Nanobody design against Gp323

The target is Gp323, represented here by a sequence that may be a single domain of the protein. Its binding site spans several strands and their adjoining loops, and mixes hydrophobic side chains with polar and charged ones. All structures and outcomes described here are computed, and none has been tested by experiment.

Target sequence: MKQIDECLDRFFSGMPPLKHKWQARWHKDYSHIMILFHYQHVVLVYDTNEKKIQYEWWEVPTDKRGLDAAKEYLKRNNL

Starting binder, a 122-residue nanobody: EVQLQASGGGLVQAGGSLRLSCAASGSSSFILSMAWYRQSPGKERELVAKSFFDSIKYADSVKGRFTISNDAAKNTVDLQMNSLKPEDTAVYYCNADVVIGRGGDVLQEDVWGQGTQVTVSS

Backbone model:
């Protein structure tokens, strides 16, 4: 999913997020915890040190597609 | 906006138990973590227990005596305090890290509840 790939490429490169439906942010207090948003919804909370999903959620198919794409991105890049 | 309401404080004899509860309310927010802090007169506020999904952290001084637990259905976090000591006397505060949606953007903020007094007498 190109939107997720672009979102996460920018995030891990330290670039500001695009004004887009998908955004990734570091947790303000835990510099190794990534939070992935679809609109205002938290879809994934991920520990990049332990390589562990702390939380995942989806309600509609577009949430699920983005969530799955994010998991695949993390796996593919050994993150 | 998220609001936190702490309850369950009181007076108890040393060796006794209390259970604190922190209830979160509000719309358009997601709670990332919840924690209990405490502050004694003349001292800085210190972390007592923090719950971040599967990760739980306790201050060394309370480890083995206090237990933090979540109830996702009620949006509450509780602190079970056993084997209480006079040095546990403090105002206890609950805290949450929250995600707040605004105008198509998201913010991460700390929210604090009102304190609840715990007093442990000999």

Residues are numbered sequentially along each chain, not by an antibody scheme. In the starting model, binder F30 and L32 in CDR1 and F52 and F53 in CDR2 lie against hydrophobic parts of the site. CDR3 covers target F37 and forms salt bridges with target R25 and K28. Every replacement is in the binder, and each trial is compared with the best design so far, called the reference.

In trial 1, D54M+G101L leaves predicted affinity essentially unchanged. Binder position 54 in CDR2 trades a salt bridge with target K52 for packing against target Q54. In CDR3, leucine rests on target Q40, which the glycine only grazed. The gains and losses may offset each other, and the starting design remains the reference.

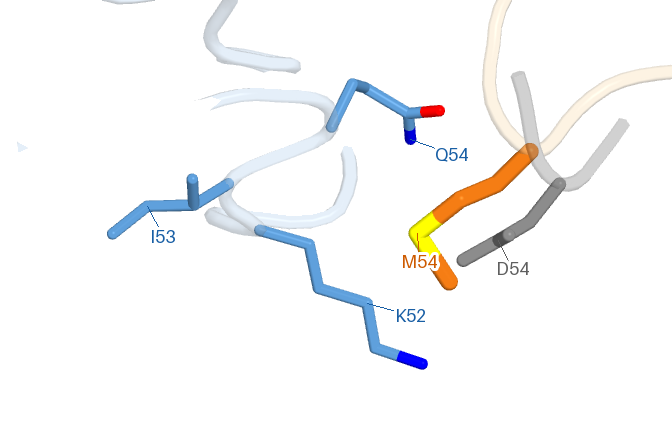
D54M beside target K52, I53 and Q54, with the old side chain in gray, the new one in orange and target residues in blue. The close-ups each come from a single predicted structure, whose polar contacts are dashed; the discussion ignores those that don't recur across predictions.

Trial 2, D97Q+G103R, scores level with the reference. Binder D97 in CDR3 forms a salt bridge with target K28 but sits close to the like charge of target D29. Neutral glutamine gives up both interactions and hydrogen bonds to target H27 and D29. Position 103 finds no stable contact as either glycine or arginine. Neither replacement is kept.

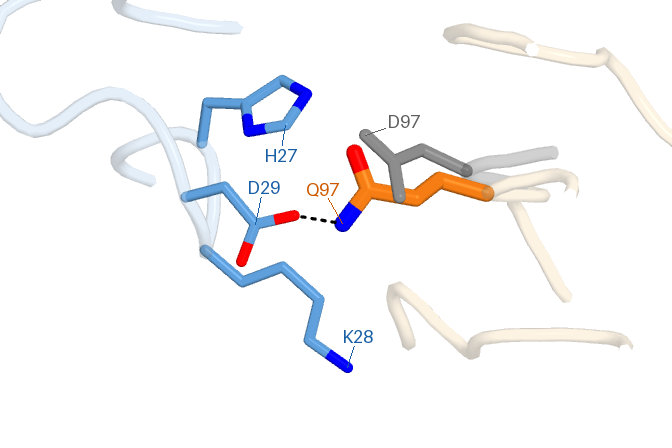
D97Q with target H27, K28 and D29.

With F53V+D110E in trial 3, predicted affinity falls. The variant cannot be placed reliably on the target, so its contacts are unknown. In the reference, binder F53 covers target V45, Q54 and Y55, while binder D110 in CDR3 pairs with target K28. Valine may be too small to replace the ring, but the longer acid at 110 could also be responsible. The pair is discarded.

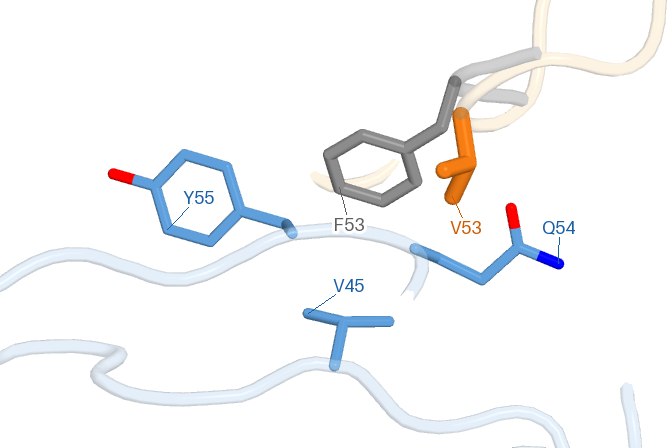
The site of F53V, with target V45, Q54 and Y55.

Trial 4 tests D97Q+V106P, which is predicted to improve binding. Q97 again hydrogen bonds to target H27 and D29. Proline, also in CDR3, keeps the valine's contact with target F37 but not that with Q40. Elsewhere, binder K50 swaps a hydrogen bond to target Y30 for a salt bridge with D29, and binder D105 gains a hydrogen bond to target Q23. Proline may help by stiffening the loop, although its effect is not isolated. Both replacements enter the reference.

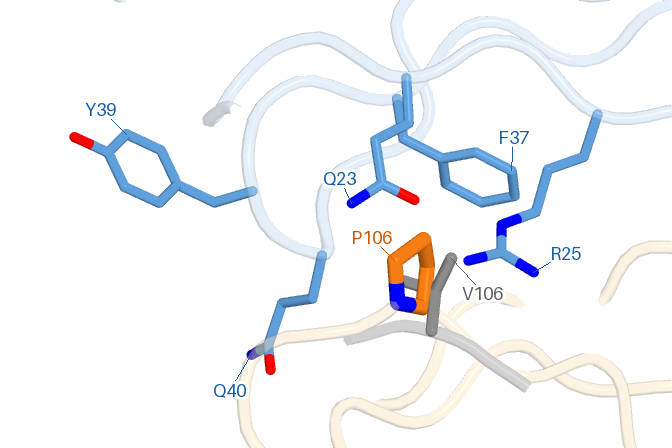
V106P among target Q23, R25, F37, Y39 and Q40.

F30L alone, in trial 5, gives a poorer predicted binder. Leucine touches the same target residues as phenylalanine, V42 and Y55, so the contacts do not explain the decline. The reference keeps F30.

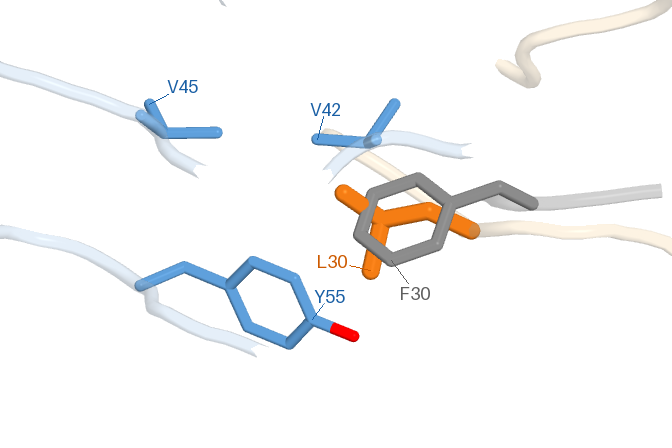
F30L with target V42, V45 and Y55.

Predicted affinity rises in trial 6, with F30M+F52S. Methionine preserves the packing on target V42 and Y55. Serine no longer reaches target I33, but stays against H27 and Y30 and adds a hydrogen bond to H27. Nearby, binder K50 engages target D29 and Y30 more fully, while binder Q97 loses its bond to target H27. Neither replacement can be credited separately, and both are carried forward.

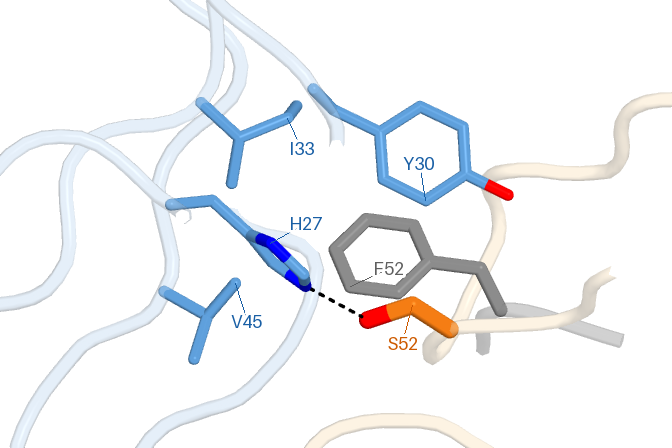
F52S with target H27, Y30, I33 and V45.

In trial 7, M30L+E109D scores far below the reference. No dependable binding pose is found. Binder M30 had packed on target V42 and Y55, whereas E109 in CDR3 had no lasting contact with the target. Shortening that acid might disturb the loop itself, but the two effects cannot be separated. The pair is dropped.

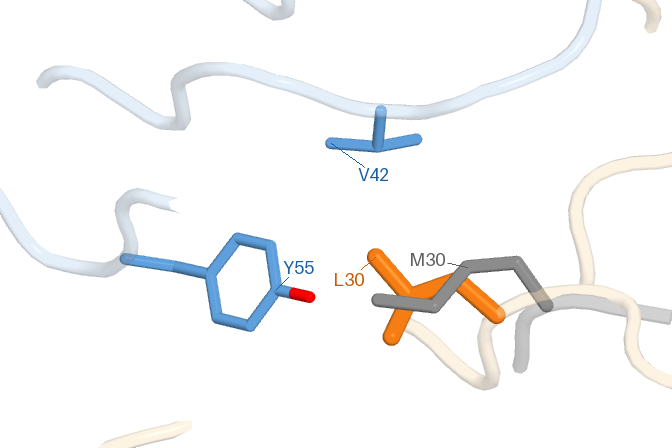
The site of M30L, with target V42 and Y55.

Trial 8, the reversion Q97D, is predicted to impair binding. Both side chains lie against target K28, but aspartate replaces the hydrogen bond to target D29 with a close approach of two negative charges. Binder V99 also loses contact with target Q40. This single change supports a neutral hydrogen-bond donor at position 97, and Q97 stays.

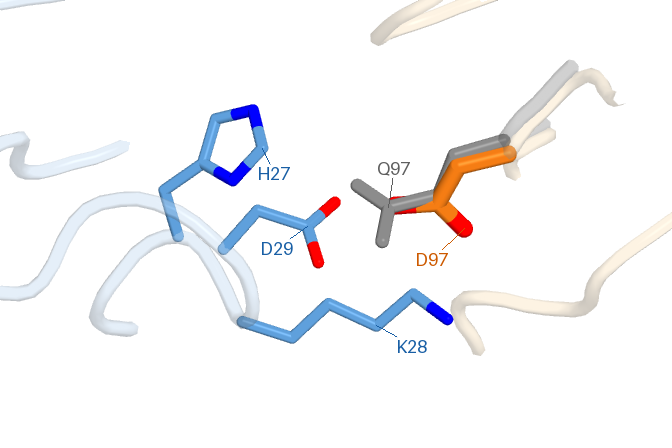
Q97D with target H27, K28 and D29.

For F53W in trial 9, predicted affinity is much lower. Tryptophan keeps target V45 but exchanges Q54 and Y55 for H27. The binder shifts, and its M30 comes away from target V42 and Y55. The larger ring probably does not fit where phenylalanine sits, disrupting the neighbouring CDR1 contact as well. F53 is retained.

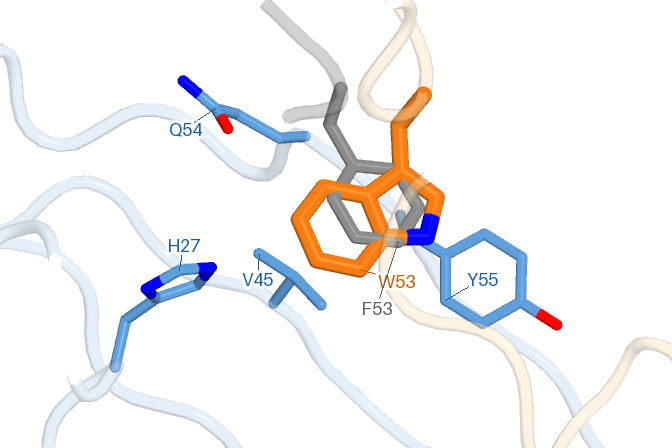
F53W with target H27, V45, Q54 and Y55.

Trial 10 introduces K50F+I56F, both in CDR2, and predicted affinity falls. Phenylalanine at 50 packs on target H27 and Y30, but loses the lysine's salt bridge with D29 and its backbone hydrogen bond with Y30. Binder S52 also loses its contacts with target H27 and Y30. Position 56 only brushes target Y30 in either form. The added rings apparently do not repay the lost polar interactions, and neither is kept.

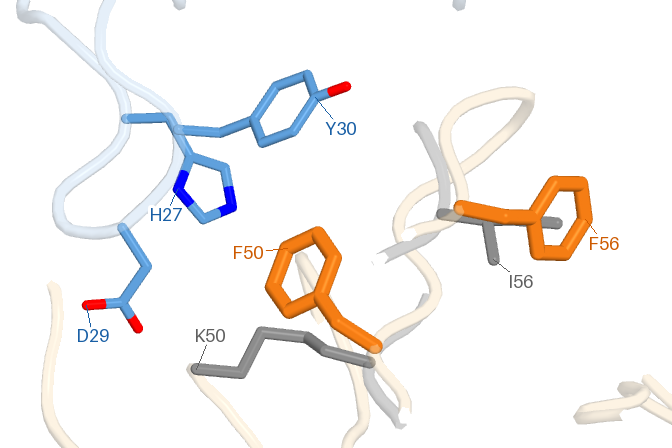
K50F+I56F with target H27, D29 and Y30.

D54N+D105Y, in trial 11, is a far poorer predicted binder. Asparagine rests on target Q54 just as aspartate does. Tyrosine in CDR3 packs on target Q23 and R25 and hydrogen bonds to R25, but gives up the aspartate's salt bridge with K19 and hydrogen bond to Q23. A backbone hydrogen bond between binder G103 and target K19 also disappears. Removing acids near a basic patch is a plausible cause, though neither change is tested alone. The reference stands.

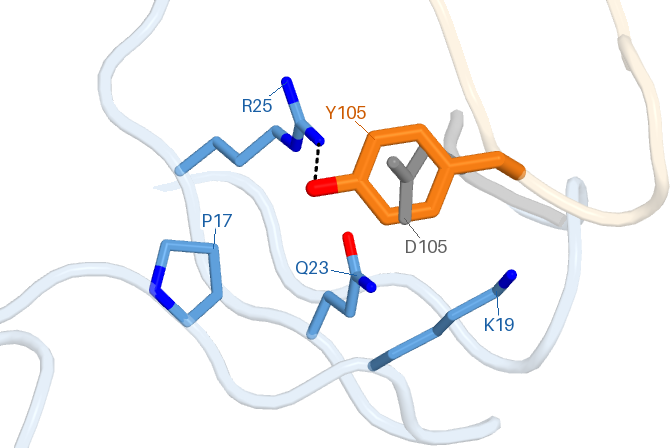
D105Y with target P17, K19, Q23 and R25.

Trial 12, M30L+V99A, scores above the reference. Leucine maintains the contacts with target V42 and Y55, and alanine in CDR3 keeps target F37 while releasing Q40. The pose shifts: binder G101 forms a backbone-to-backbone hydrogen bond with target Q40, and binder P106 reaches target R25. Binder K50 leaves target D29 but still hydrogen bonds to Y30. The smaller residue at 99 may let the loop settle closer. Since F30L alone lowered predicted affinity in trial 5, leucine is not evidently an advantage in itself. Both replacements join the reference.

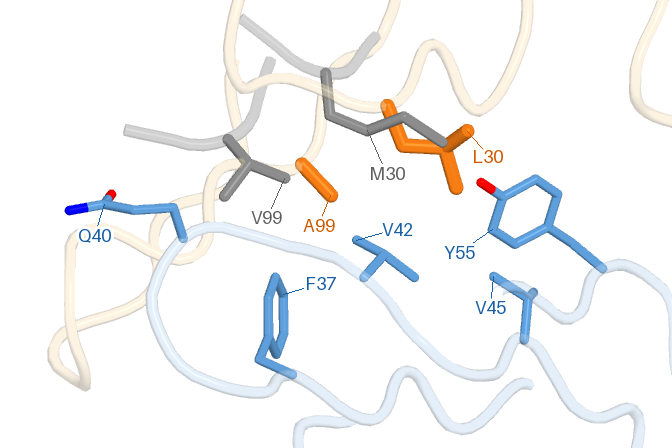
M30L+V99A with target F37, Q40, V42, V45 and Y55.

In trial 13, L30P+I100L is predicted to impair binding severely. The model yields no trustworthy pose. Binder L30 had covered target V42 and Y55, whereas I100 in CDR3 made only marginal contact with target F37. Proline restricts the backbone and may distort CDR1, though a contribution from L100 cannot be excluded. Neither is adopted.

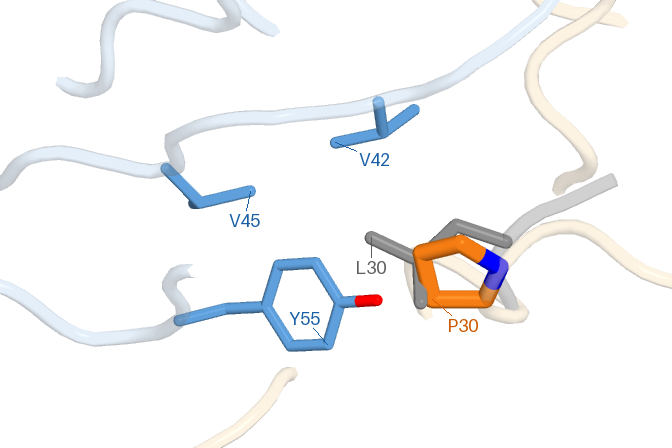
The site of L30P, with target V42, V45 and Y55.

Predicted affinity is lower with Q97E+I100Y in trial 14. Glutamate has nearly the shape of glutamine, but puts a negative charge beside target D29 in place of a hydrogen bond. Tyrosine at 100 only skims target F37 and Q40. The result agrees with the repulsion inferred in trial 8, and the reference is unchanged.

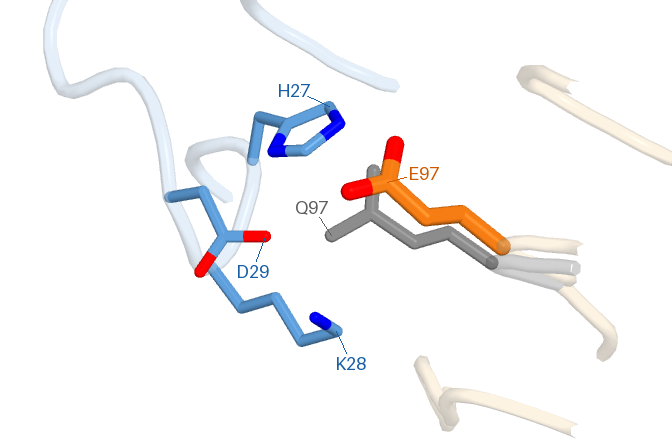
Q97E with target H27, K28 and D29.

Trial 15 is the reversion S52F, and predicted affinity rises. In the current pose the serine has no persistent contact, while phenylalanine packs on target H27, Y30 and I33. The ring probably fills space that serine leaves empty. The gain in trial 6 therefore does not show a general preference for serine, and F52 returns to the reference.

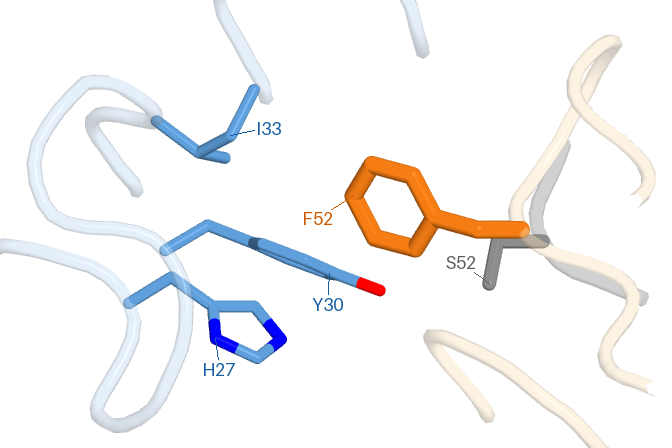
S52F with target H27, Y30 and I33.

With G101A+E109D in trial 16, predicted affinity falls sharply. Alanine packs on target F37 and Q40, but the glycine's backbone hydrogen bond to Q40 is lost. So are the backbone bonds from binder R102 to target Q40 and from binder G103 to target Y39 and Q40. This suggests that the loop needs glycine's compactness or flexibility. However, E109D also appeared in the large decline of trial 7 and may contribute, even though either acid makes little contact with target K28. Both are rejected.

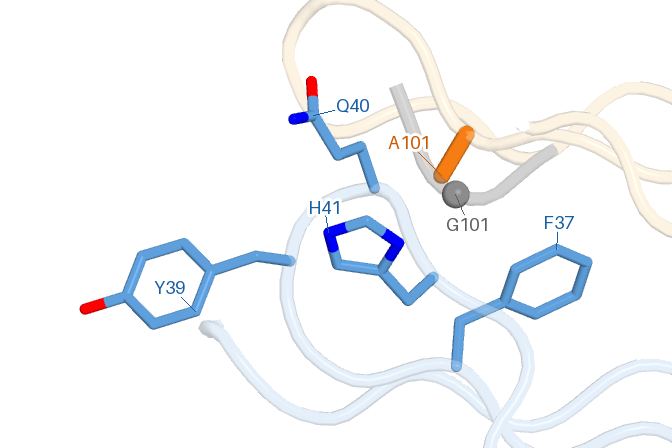
G101A with target F37, Y39, Q40 and H41.

Trial 17, R102K+G103T, scores far below the reference. In the reference, the backbone of binder R102 bonds to target Q40, and that of G103 to both Y39 and Q40. In the variant, lysine only grazes target Y39 and Q40, and threonine only grazes H20 and Y39. Branched threonine may be unable to adopt the glycine's conformation, although the lysine's share is unknown. Neither replacement is kept.

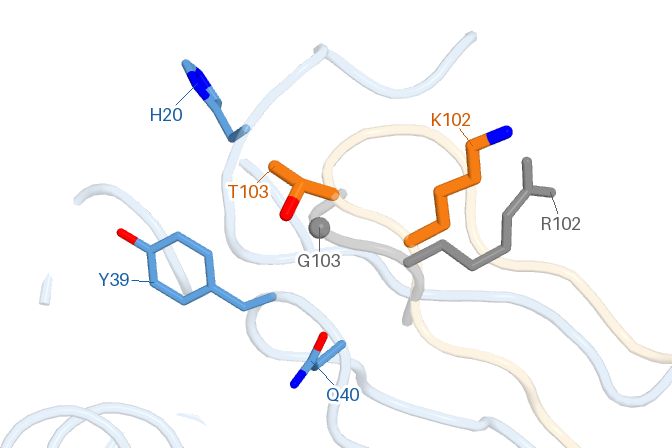
R102K+G103T with target H20, Y39 and Q40.

The best design overall is the one from trial 15, which differs from the start by F30L+D97Q+V99A+V106P. It is a far better predicted binder than the starting design, although its modelled interface carries only moderate confidence.

Final sequence: EVQLQASGGGLVQAGGSLRLSCAASGSSSLILSMAWYRQSPGKERELVAKSFFDSIKYADSVKGRFTISNDAAKNTVDLQMNSLKPEDTAVYYCNAQVAIGRGGDPLQEDVWGQGTQVTVSS

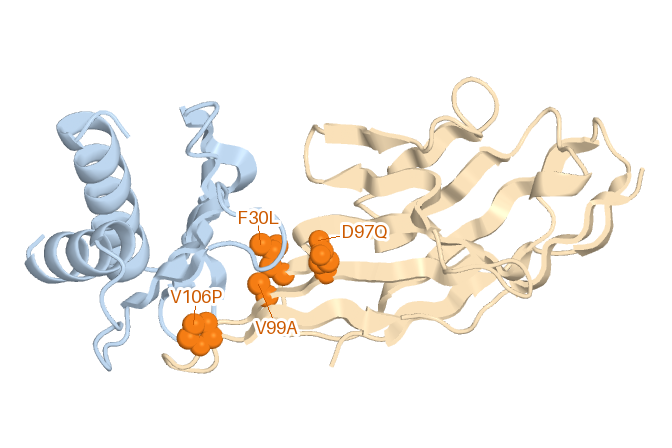
The final complex, with the target in pale blue, the binder in pale orange and the side chains that differ from the start as orange spheres.

The predictions favor a binder that covers the target's hydrophobic strands with side chains of the right size. Phenylalanine suits binder position 52, against target H27, Y30 and I33, and position 53, against target V45, Q54 and Y55, where tryptophan appears too large. Position 30 needs a hydrophobic side chain on target V42 and Y55, with the best choice depending on the rest of the design. Binder L32 packs on target I35 but was never varied.

Around target residues 26 to 30, the predictions favor polar partners: neutral glutamine at binder position 97 beside target D29, and lysine at 50 beside target Y30. Binder Q108 and D110 add hydrogen bonds to the target backbone and a salt bridge with target K28. Over target F37, the best design uses compact A99 and P106, with glycines at 101 and 103 in a stretch of backbone that bonds to target Y39 and Q40. The clearest things to avoid are an acid at 97 and tryptophan at 53. Evidence from paired replacements also argues against proline at 30, valine at 53, phenylalanine at 50, tyrosine at 105, aspartate at 109, and side chains at 101 or 103 once those backbone bonds have formed.